Mutations in a minibinder against the 4'-phosphopantetheinyl transferase psf-1

The starting design was a three-helix minibinder of 65 residues, lying mainly with its third helix against the 4'-phosphopantetheinyl transferase psf-1 from Lachnospiraceae. All structures and outcomes described here were computed, and none was measured.

Target sequence, possibly one domain of the protein: MENNANEAHIFWKSPDQQTEVWMKQVSGKTPEEKKEQSRSGYRLLAEMIKTRYAYDLEKETDSVMRTETGKPYLRLHPELFFNISHSGEWIACVLGNVPVGIDIQYHREIKLEQTARKICTPDEWKTFMQAGTEKGKKDFLFQIWTKKESYLKFTGDGIRRELCEISYEGCRFYRLVMPEGYSGMVCVEN

Starting binder: MEIDETDEEGKKLIKIIKKELSKLDLDPKDYNKVEKKIIKKVEDEGLDFDYDDIYDATREAIILE

Predicted complex (target, then binder):
């Protein structure tokens, strides 16, 4: 079906069928469009919940609250866990029954070695150095960036931890098959 | 940066982020405190950015700059 103007599609489901990702392409070319992308993420969440649970989230007052570290959660639905990411011209939302995190990243120009020195663990650094091309290094760095961000969003730690020191615990990662020039990762609690 | 640095509100956000990050002497554990200060300054200046946009821009600044 090719009818997708302003409508989301199921992009990915976890093996146990309890976690889903929906994605939607939303222009982010102007400053106003970029601000609208964040609002579109929460509308995407509302669509997911309405489709899966027949519940209209947009009729709730103050539905989304934030923890002390800033992680958003649903005030009246503690059994539902979500996370939102947007980059480039895409928004993504993950919804599940256990803590989750998601991050998508448009591949843009970055200083490859400087970034790698800031974010790579020793093992990740070895993989970075073994990539044979600048494109391979760039692809790896954005993949690793999404892994770390999805993990931190899963734990709810916020901007607290050196990315090169992360010990990935208590979760499983799923690499999303993304549009050209993007990386995406989902972190799901074990 | 994905925040539009040619836009006047985007310029103000990036300036706030860079200023607050430049005050961070050391321990990465203080990033959440820095982010809270950034959020408050954005609010005080009446800039139209939500928390998620501020979070994303701050993390990008830490990583890329």
């Amino acid at each position: 079906m090719e009818n997708n103007a302003n409508e989301a599609h199921i992009f990915w489901k976890s093996p146990d069928q309890q976690t889903e990702v929906w994605m939607k392409q939303v222009s982010g070319k102007t400053p106003e469009e970029k601000k609208e992308q964040s609002r579109s993420g929460y509308r995407l969440l509302a669509e997911m919940i309405k489709t899966r649970y027949a519940y209209d989230l947009e009729k709730e007052t103050d539905s989304v609250m934030r923890t002390e570290t800033g992680k958003p959660y649903l005030r009246l639905h503690p059994e539902l866990f979500f996370n939102i990411s947007h980059s480039g011209e895409w928004i993504a939302c993950v919804l599940g029954n256990v803590p989750v995190g998601i991050d998508i990243q448009y591949h843009r120009e970055i200083k490859l070695e400087q970034t790698a020195r800031k974010i790579c663990t020793p093992d990740e650094w070895k993989t970075f150095m073994q990539a044979g091309t600048e494109k391979g290094k760039k692809d790896f760095l954005f993949q690793i960036w999404t892994k770390k961000e999805s993990y931190l969003k899963f734990t709810g730690d916020g901007i607290r931890r050196e990315l090169c020191e992360i010990s990935y615990e208590g979760c499983r990662f799923y690499r999303l098959v993304m549009p050209e020039g993007y990386s995406g990762m989902v972190c799901v609690e074990n | 940066m994905e925040i539009d640095e040619t836009d006047e509100e985007g310029k103000k956000l990036i300036k706030i982020i860079k200023k607050e990050l430049s005050k961070l002497d050391l321990d990465p554990k203080d990033y959440n405190k820095v982010e809270k200060k950034i959020i408050k300054k954005v609010e005080d200046e009446g800039l139209d950015f939500d928390y998620d946009d501020i979070y994303d821009a701050t993390r990008e600044a830490i990583i890329l700059e």

The third helix began with aspartates facing the target's Ser38, Tyr42, Arg66 and His86, and ended with the binder's Ile63 and Leu64 against a hydrophobic patch formed by target residues Ile110, Ile119, Trp145 and Leu163. The second and third helices both met the target loop around Ile159, while the binder's N-terminus reached target Ser87 and Arg108. Each mutant was made from the best design so far, the baseline, and compared with it.

The first mutant combined Asn32 to Glu, Glu35 to Gln and Glu65 to Asp. Asn32 had hydrogen-bonded to the target backbone at Asp157 and Ile159, Glu35 had leaned on Ile159, and Glu65 had grazed target Lys118. Predicted affinity was essentially unchanged. Gln35 stayed on Ile159, and Glu32 and Asp65 formed salt bridges with target Arg160 and Lys118, perhaps only offsetting the lost backbone bonds.

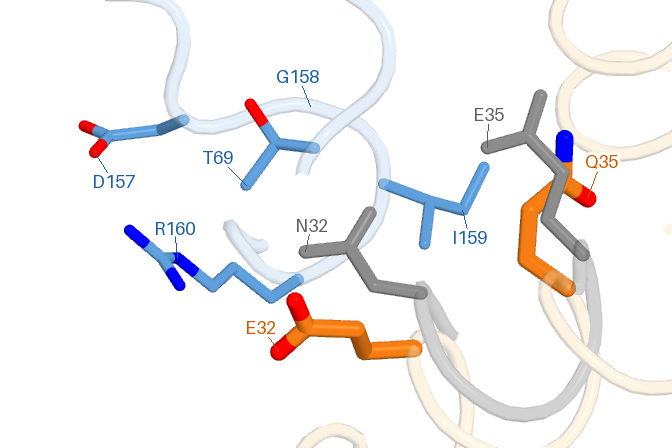
Asn32 to Glu and Glu35 to Gln near target Thr69 and Asp157 through Arg160, with old side chains gray, new ones orange and target residues blue. The close-ups each come from a single predicted structure, whose polar contacts are dashed; the discussion ignores those that don't recur across predictions.

Glu60 to Leu altered a third-helix residue that had a salt bridge with target Arg108. This was predicted to weaken binding. The leucine lay against target Arg108 and Trp145, but the binder's Leu64 lost Trp145 and its Glu2 loosened from Arg108. Hydrophobic contact seemed a poor substitute for a charge partner beside the arginine.

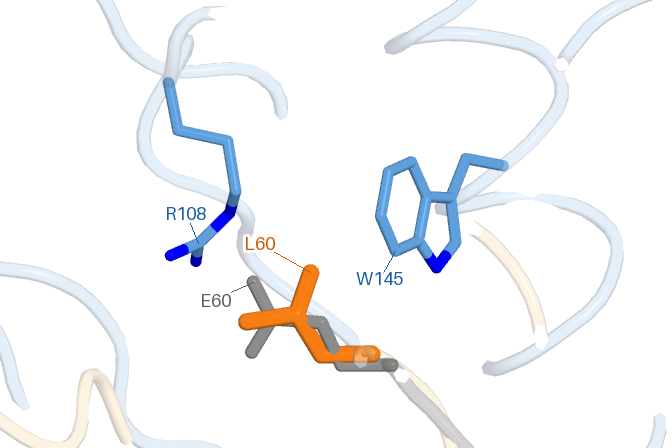
Glu60 to Leu, with target Arg108 and Trp145.

Tyr51 to Gln came at the start of the third helix, where the tyrosine rested against target Arg66 and Gly70 and hydrogen-bonded to the backbone of Thr69. Predicted affinity increased, and this became the baseline. Gln51 kept only the Arg66 contact, while the binder's Met1 gained target His86 and its Glu60 gained Trp145. A slimmer side chain may have let the binder settle differently, though other contacts were lost.

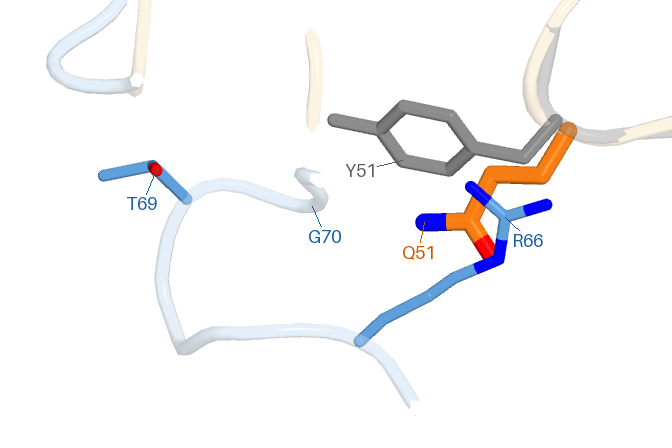
Tyr51 to Gln, with target Arg66, Thr69 and Gly70.

Met1 to Phe changed the N-terminal residue, which lay against target His86 and shared a backbone hydrogen bond with it. The mutation was predicted to stabilize the complex and was carried forward. Phe1 preserved both interactions, and the binder's Asp48 gained a salt bridge with target Lys35. A rigid aromatic ring plausibly fits the histidine better than flexible methionine does.

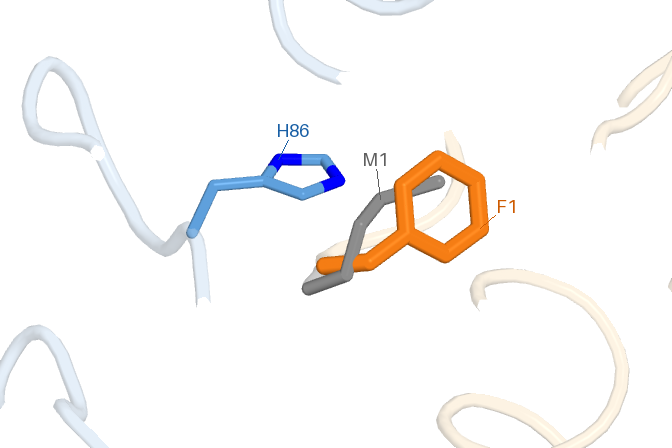
Met1 to Phe, with target His86.

Asp50 to Ser, in the loop before the third helix, replaced a residue that by then only brushed target Ser38 and Arg66. By the model, the mutant was no more or less likely to bind. Ser50 hydrogen-bonded to target Ser38, but the binder's Asp53 lost its own bond there, suggesting a simple exchange of partners.

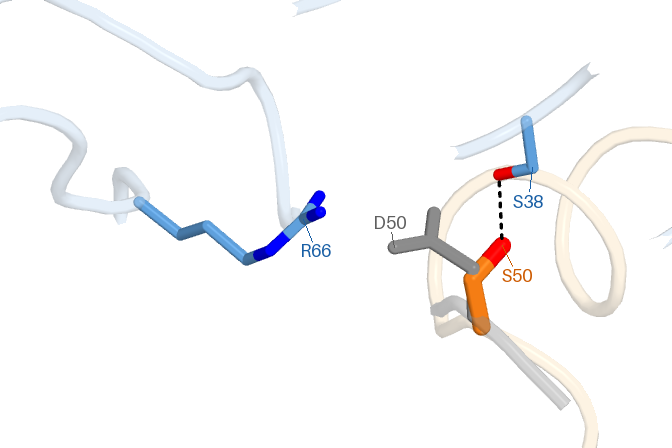
Asp50 to Ser, with target Ser38 and Arg66.

Asn32 to Leu took away the second-helix amide that bonded to the backbone of target Asp157. Predicted affinity stayed about level. The leucine rested against target Thr69 instead. With glutamate also tolerated earlier, the asparagine's hydrogen bonding appeared dispensable.

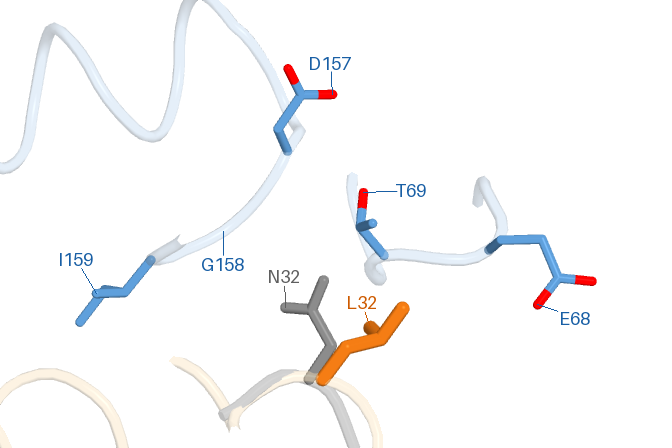
Asn32 to Leu, with target Glu68, Thr69 and Asp157 through Ile159.

Tyr31 to Leu, also in the second helix, replaced a ring that sat against target Ile159. By the model, this mutant was far less likely to bind. The binder adopted a different pose, in which Leu31 had no lasting hold on the target. Leucine may be unable to maintain the contact with this loop, although one lost contact hardly explains so large a change.

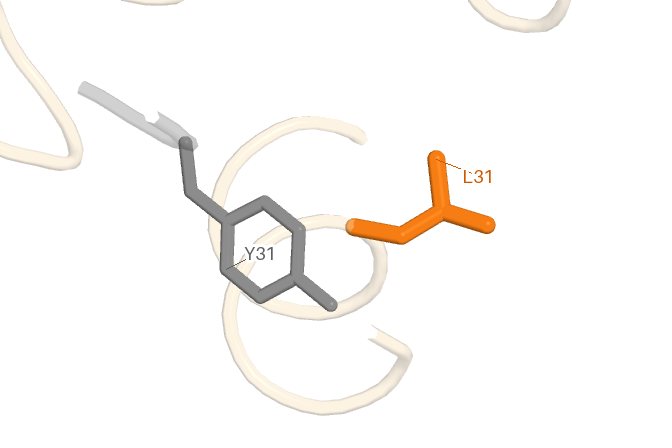
Tyr31 to Leu, with the baseline binder superimposed on the mutant and no target residue near enough to draw.

The next mutant carried Phe1 to His, Glu2 to Leu and Pro28 to Ala. Phe1 had held target His86; Glu2 had bonded to target Lys34, Ser87, Gly88 and Arg108; and Pro28 had lain along target Arg160 through Glu162. Predicted affinity decreased sharply. His1 only skimmed the surface, and Leu2 and Ala28 had no persistent partners. Losing the N-terminal attachment is a plausible cause, but the three effects could not be separated.

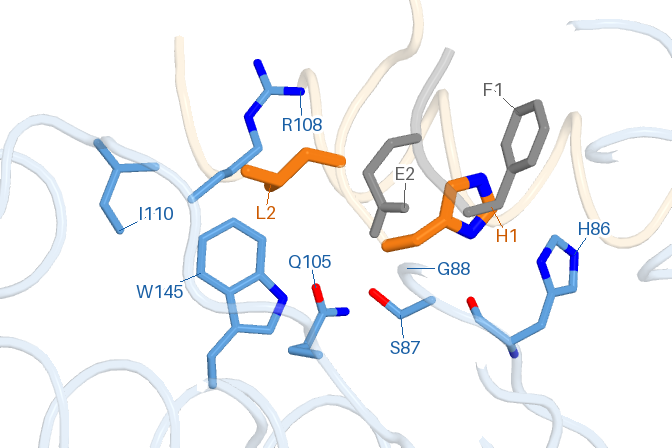
Phe1 to His and Glu2 to Leu, with target residues including His86, Ser87, Gly88 and Arg108.

Gln51 to Glu put a charge on the residue resting against target Arg66. It was predicted neither to strengthen nor to weaken binding appreciably. Glu51 kept the contact and added a salt bridge. As both side chains fared alike, and glutamine had beaten tyrosine, size probably mattered more than charge.

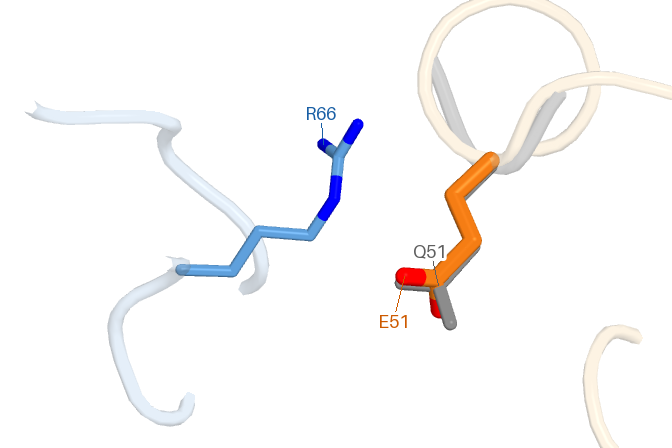
Gln51 to Glu, with target Arg66.

Glu9 to Asp shortened a first-helix side chain that formed a salt bridge with target Lys35. The predicted stability of the complex hardly moved. Asp9 no longer reached the target reliably, so that bridge probably contributed little.

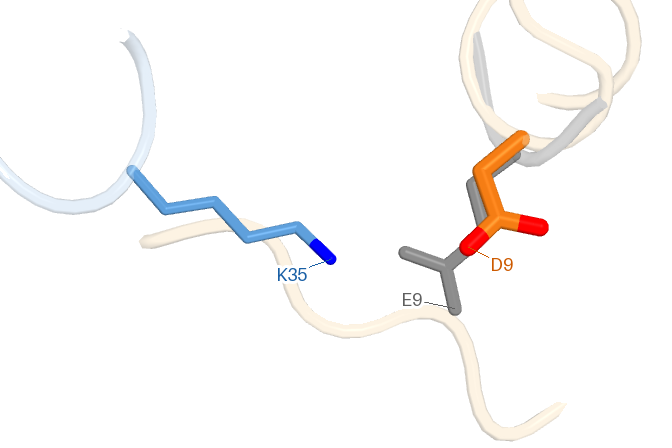
Glu9 to Asp, with target Lys35.

Leu24 to Ala, Leu26 to Lys and Arg59 to Gln were made together. The leucines, in the loop after the first helix, had no regular target partners, while Arg59 in the third helix touched target Ile159. The set was predicted to strengthen binding and became the baseline. Ala24 and Lys26 stayed off the interface. Gln59 contacted target Glu149 and Ile159 and bonded to the backbone of Arg160, and the binder's Tyr31 gained a hydrogen bond to target Arg161. A neutral amide may suit this arginine-bearing loop, but no mutant isolated its contribution.

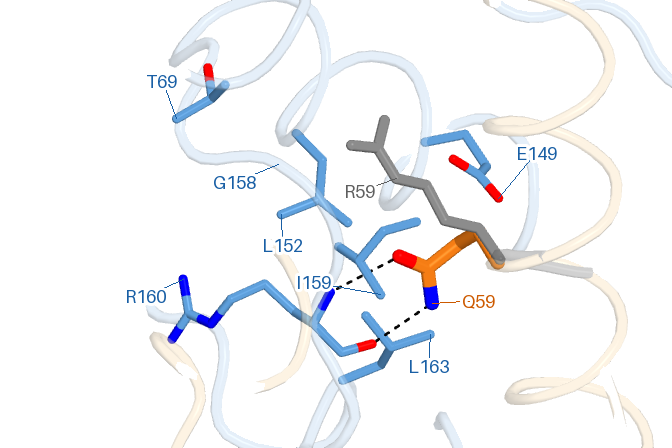
Arg59 to Gln, with target residues including Glu149, Ile159, Arg160 and Leu163.

Another mutant joined Glu35 to Ala, Glu45 to Ala and Thr58 to Ile. Glu35 and Thr58 had both touched target Ile159, whereas Glu45 had no consistent partner. There was no clear change in predicted affinity. Ile58 kept the contact, Ala35 nearly lost it, and Ala45 remained uninvolved. The binder's Glu2 also lost its salt bridge with target Arg108, suggesting that this bridge was not essential by itself.

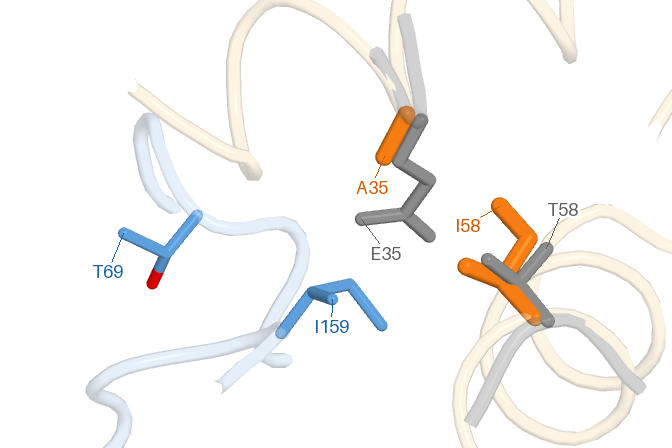
Glu35 to Ala and Thr58 to Ile, with target Thr69 and Ile159.

Asp50 to Ser was then tried on the newer baseline, where the aspartate still only grazed target Ser38 and Arg66. The mutant was about as likely to bind, by the model. Ser50 again took over the hydrogen bond to target Ser38 from the binder's Asp53, apparently an even trade.

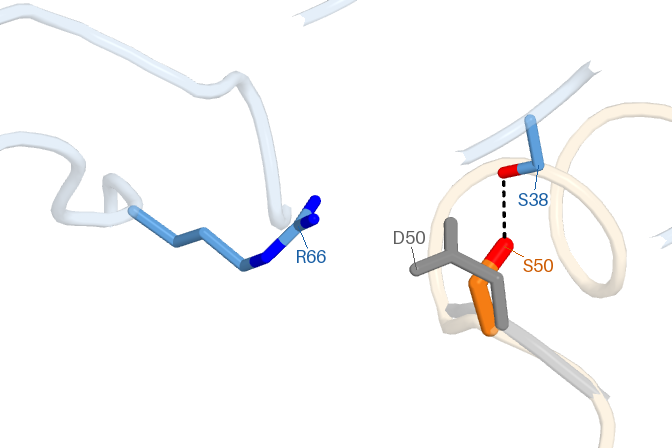
Asp50 to Ser, with target Ser38 and Arg66.

Asp25 to Gly, Glu45 to Ala and Glu65 to Ser followed. Only the C-terminal Glu65 had engaged the target, through salt bridges with Lys118 and Arg161 and bonds from its backbone to Gln114 and Lys118. Predicted affinity held roughly steady. Ser65 hydrogen-bonded to target Lys118, and the other two positions remained unengaged, which hinted that the terminal salt bridges were worth little.

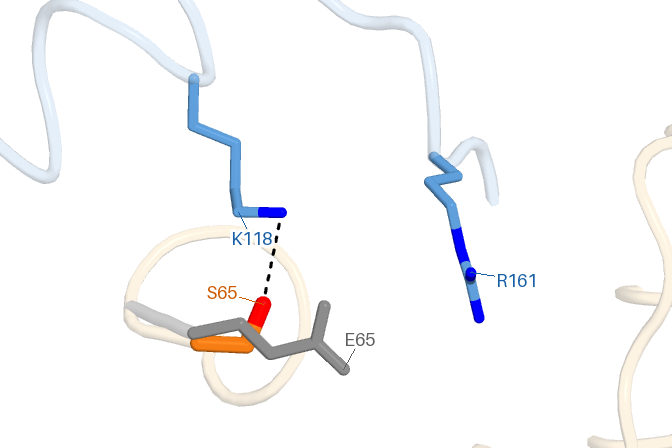
Glu65 to Ser, with target Lys118 and Arg161.

Glu65 to Ser alone tested the same residue and its bridges to target Lys118 and Arg161. It was predicted to leave binding much as it was. Ser65 retained the backbone bonds and added a hydrogen bond to Lys118. Ion pairs at a mobile chain end often yield little, which could explain the tolerance.

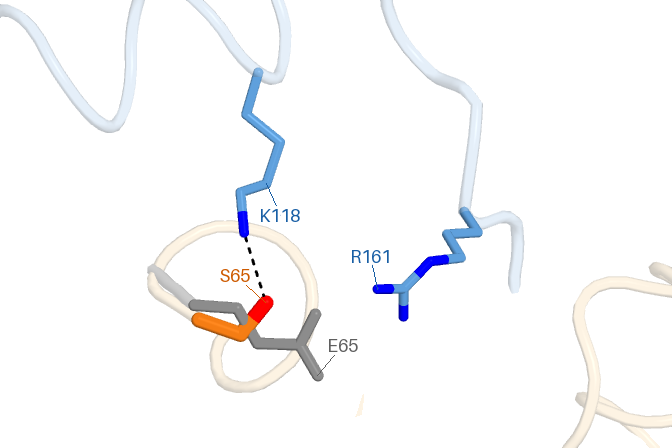
Glu65 to Ser as a single mutation, with target Lys118 and Arg161.

Thr58 to Ile was also made singly, at the third-helix position touching target Ile159. The complex was predicted to be about equally stable. Ile58 maintained the contact while the binder's Tyr31 lost its hydrogen bond to target Arg161. Either branched side chain seemed adequate here.

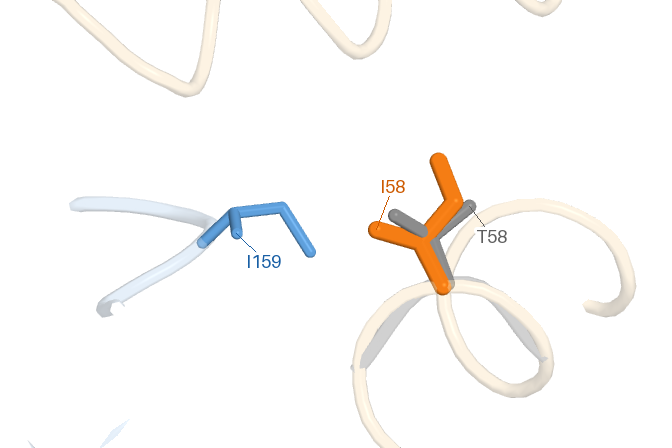
Thr58 to Ile, with target Ile159.

Tyr31 to Thr replaced a ring that now lay against target Ile159 and Arg161 and hydrogen-bonded to the latter. Predicted affinity was little changed. Thr31 still touched both residues and bonded to the backbone of Ile159, so an aromatic ring was not required. The hydroxyl shared by tyrosine and threonine might explain the contrast with leucine, though leucine was tested on an earlier baseline.

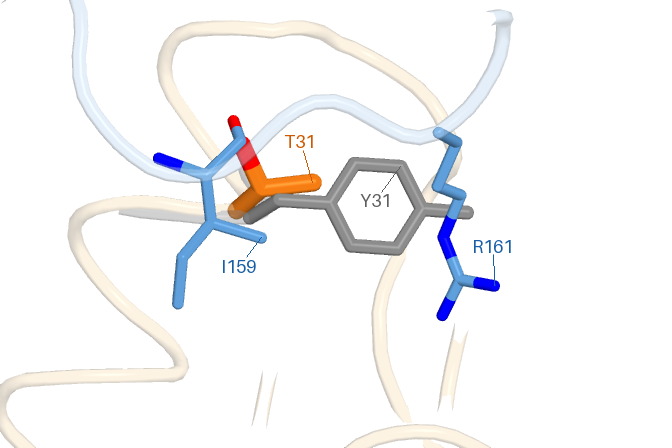
Tyr31 to Thr, with target Ile159 and Arg161.

The best design overall carried Met1 to Phe, Leu24 to Ala, Leu26 to Lys, Tyr51 to Gln and Arg59 to Gln. By the model it was far more likely to bind than the starting design, and its interface was predicted with confidence.

Final binder: FEIDETDEEGKKLIKIIKKELSKADKDPKDYNKVEKKIIKKVEDEGLDFDQDDIYDATQEAIILE

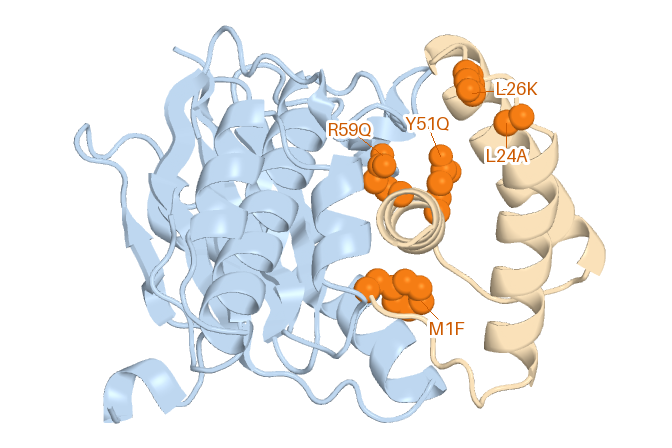
The final complex, with the target pale blue, the binder pale orange and side chains that differ from the start as orange spheres.

For this target, the predictions favor a binder with Phe1 against target His86, an acid at position 60 beside target Arg108, and a slim polar side chain, Gln or Glu, at position 51 against target Arg66. At the target's Ile159 loop they favor Tyr or Thr at binder position 31, and Gln at 59, with the caveat that it arrived alongside Ala24 and Lys26. Glu2 is worth retaining near target Ser87, though it was never changed alone. The binder's Ile63 and Leu64 covered the hydrophobic patch around target Trp145, and its Asp52 and Asp53 supplied polar contacts, but none of these was mutated.

Binder positions 9, 32, 35, 50, 58 and 65 tolerated the substitutions tried, and added salt bridges brought no clear predicted gain. The predictions argue against leucine at 31 or 60, tyrosine at 51, and giving up Phe1, Glu2 and Pro28 together.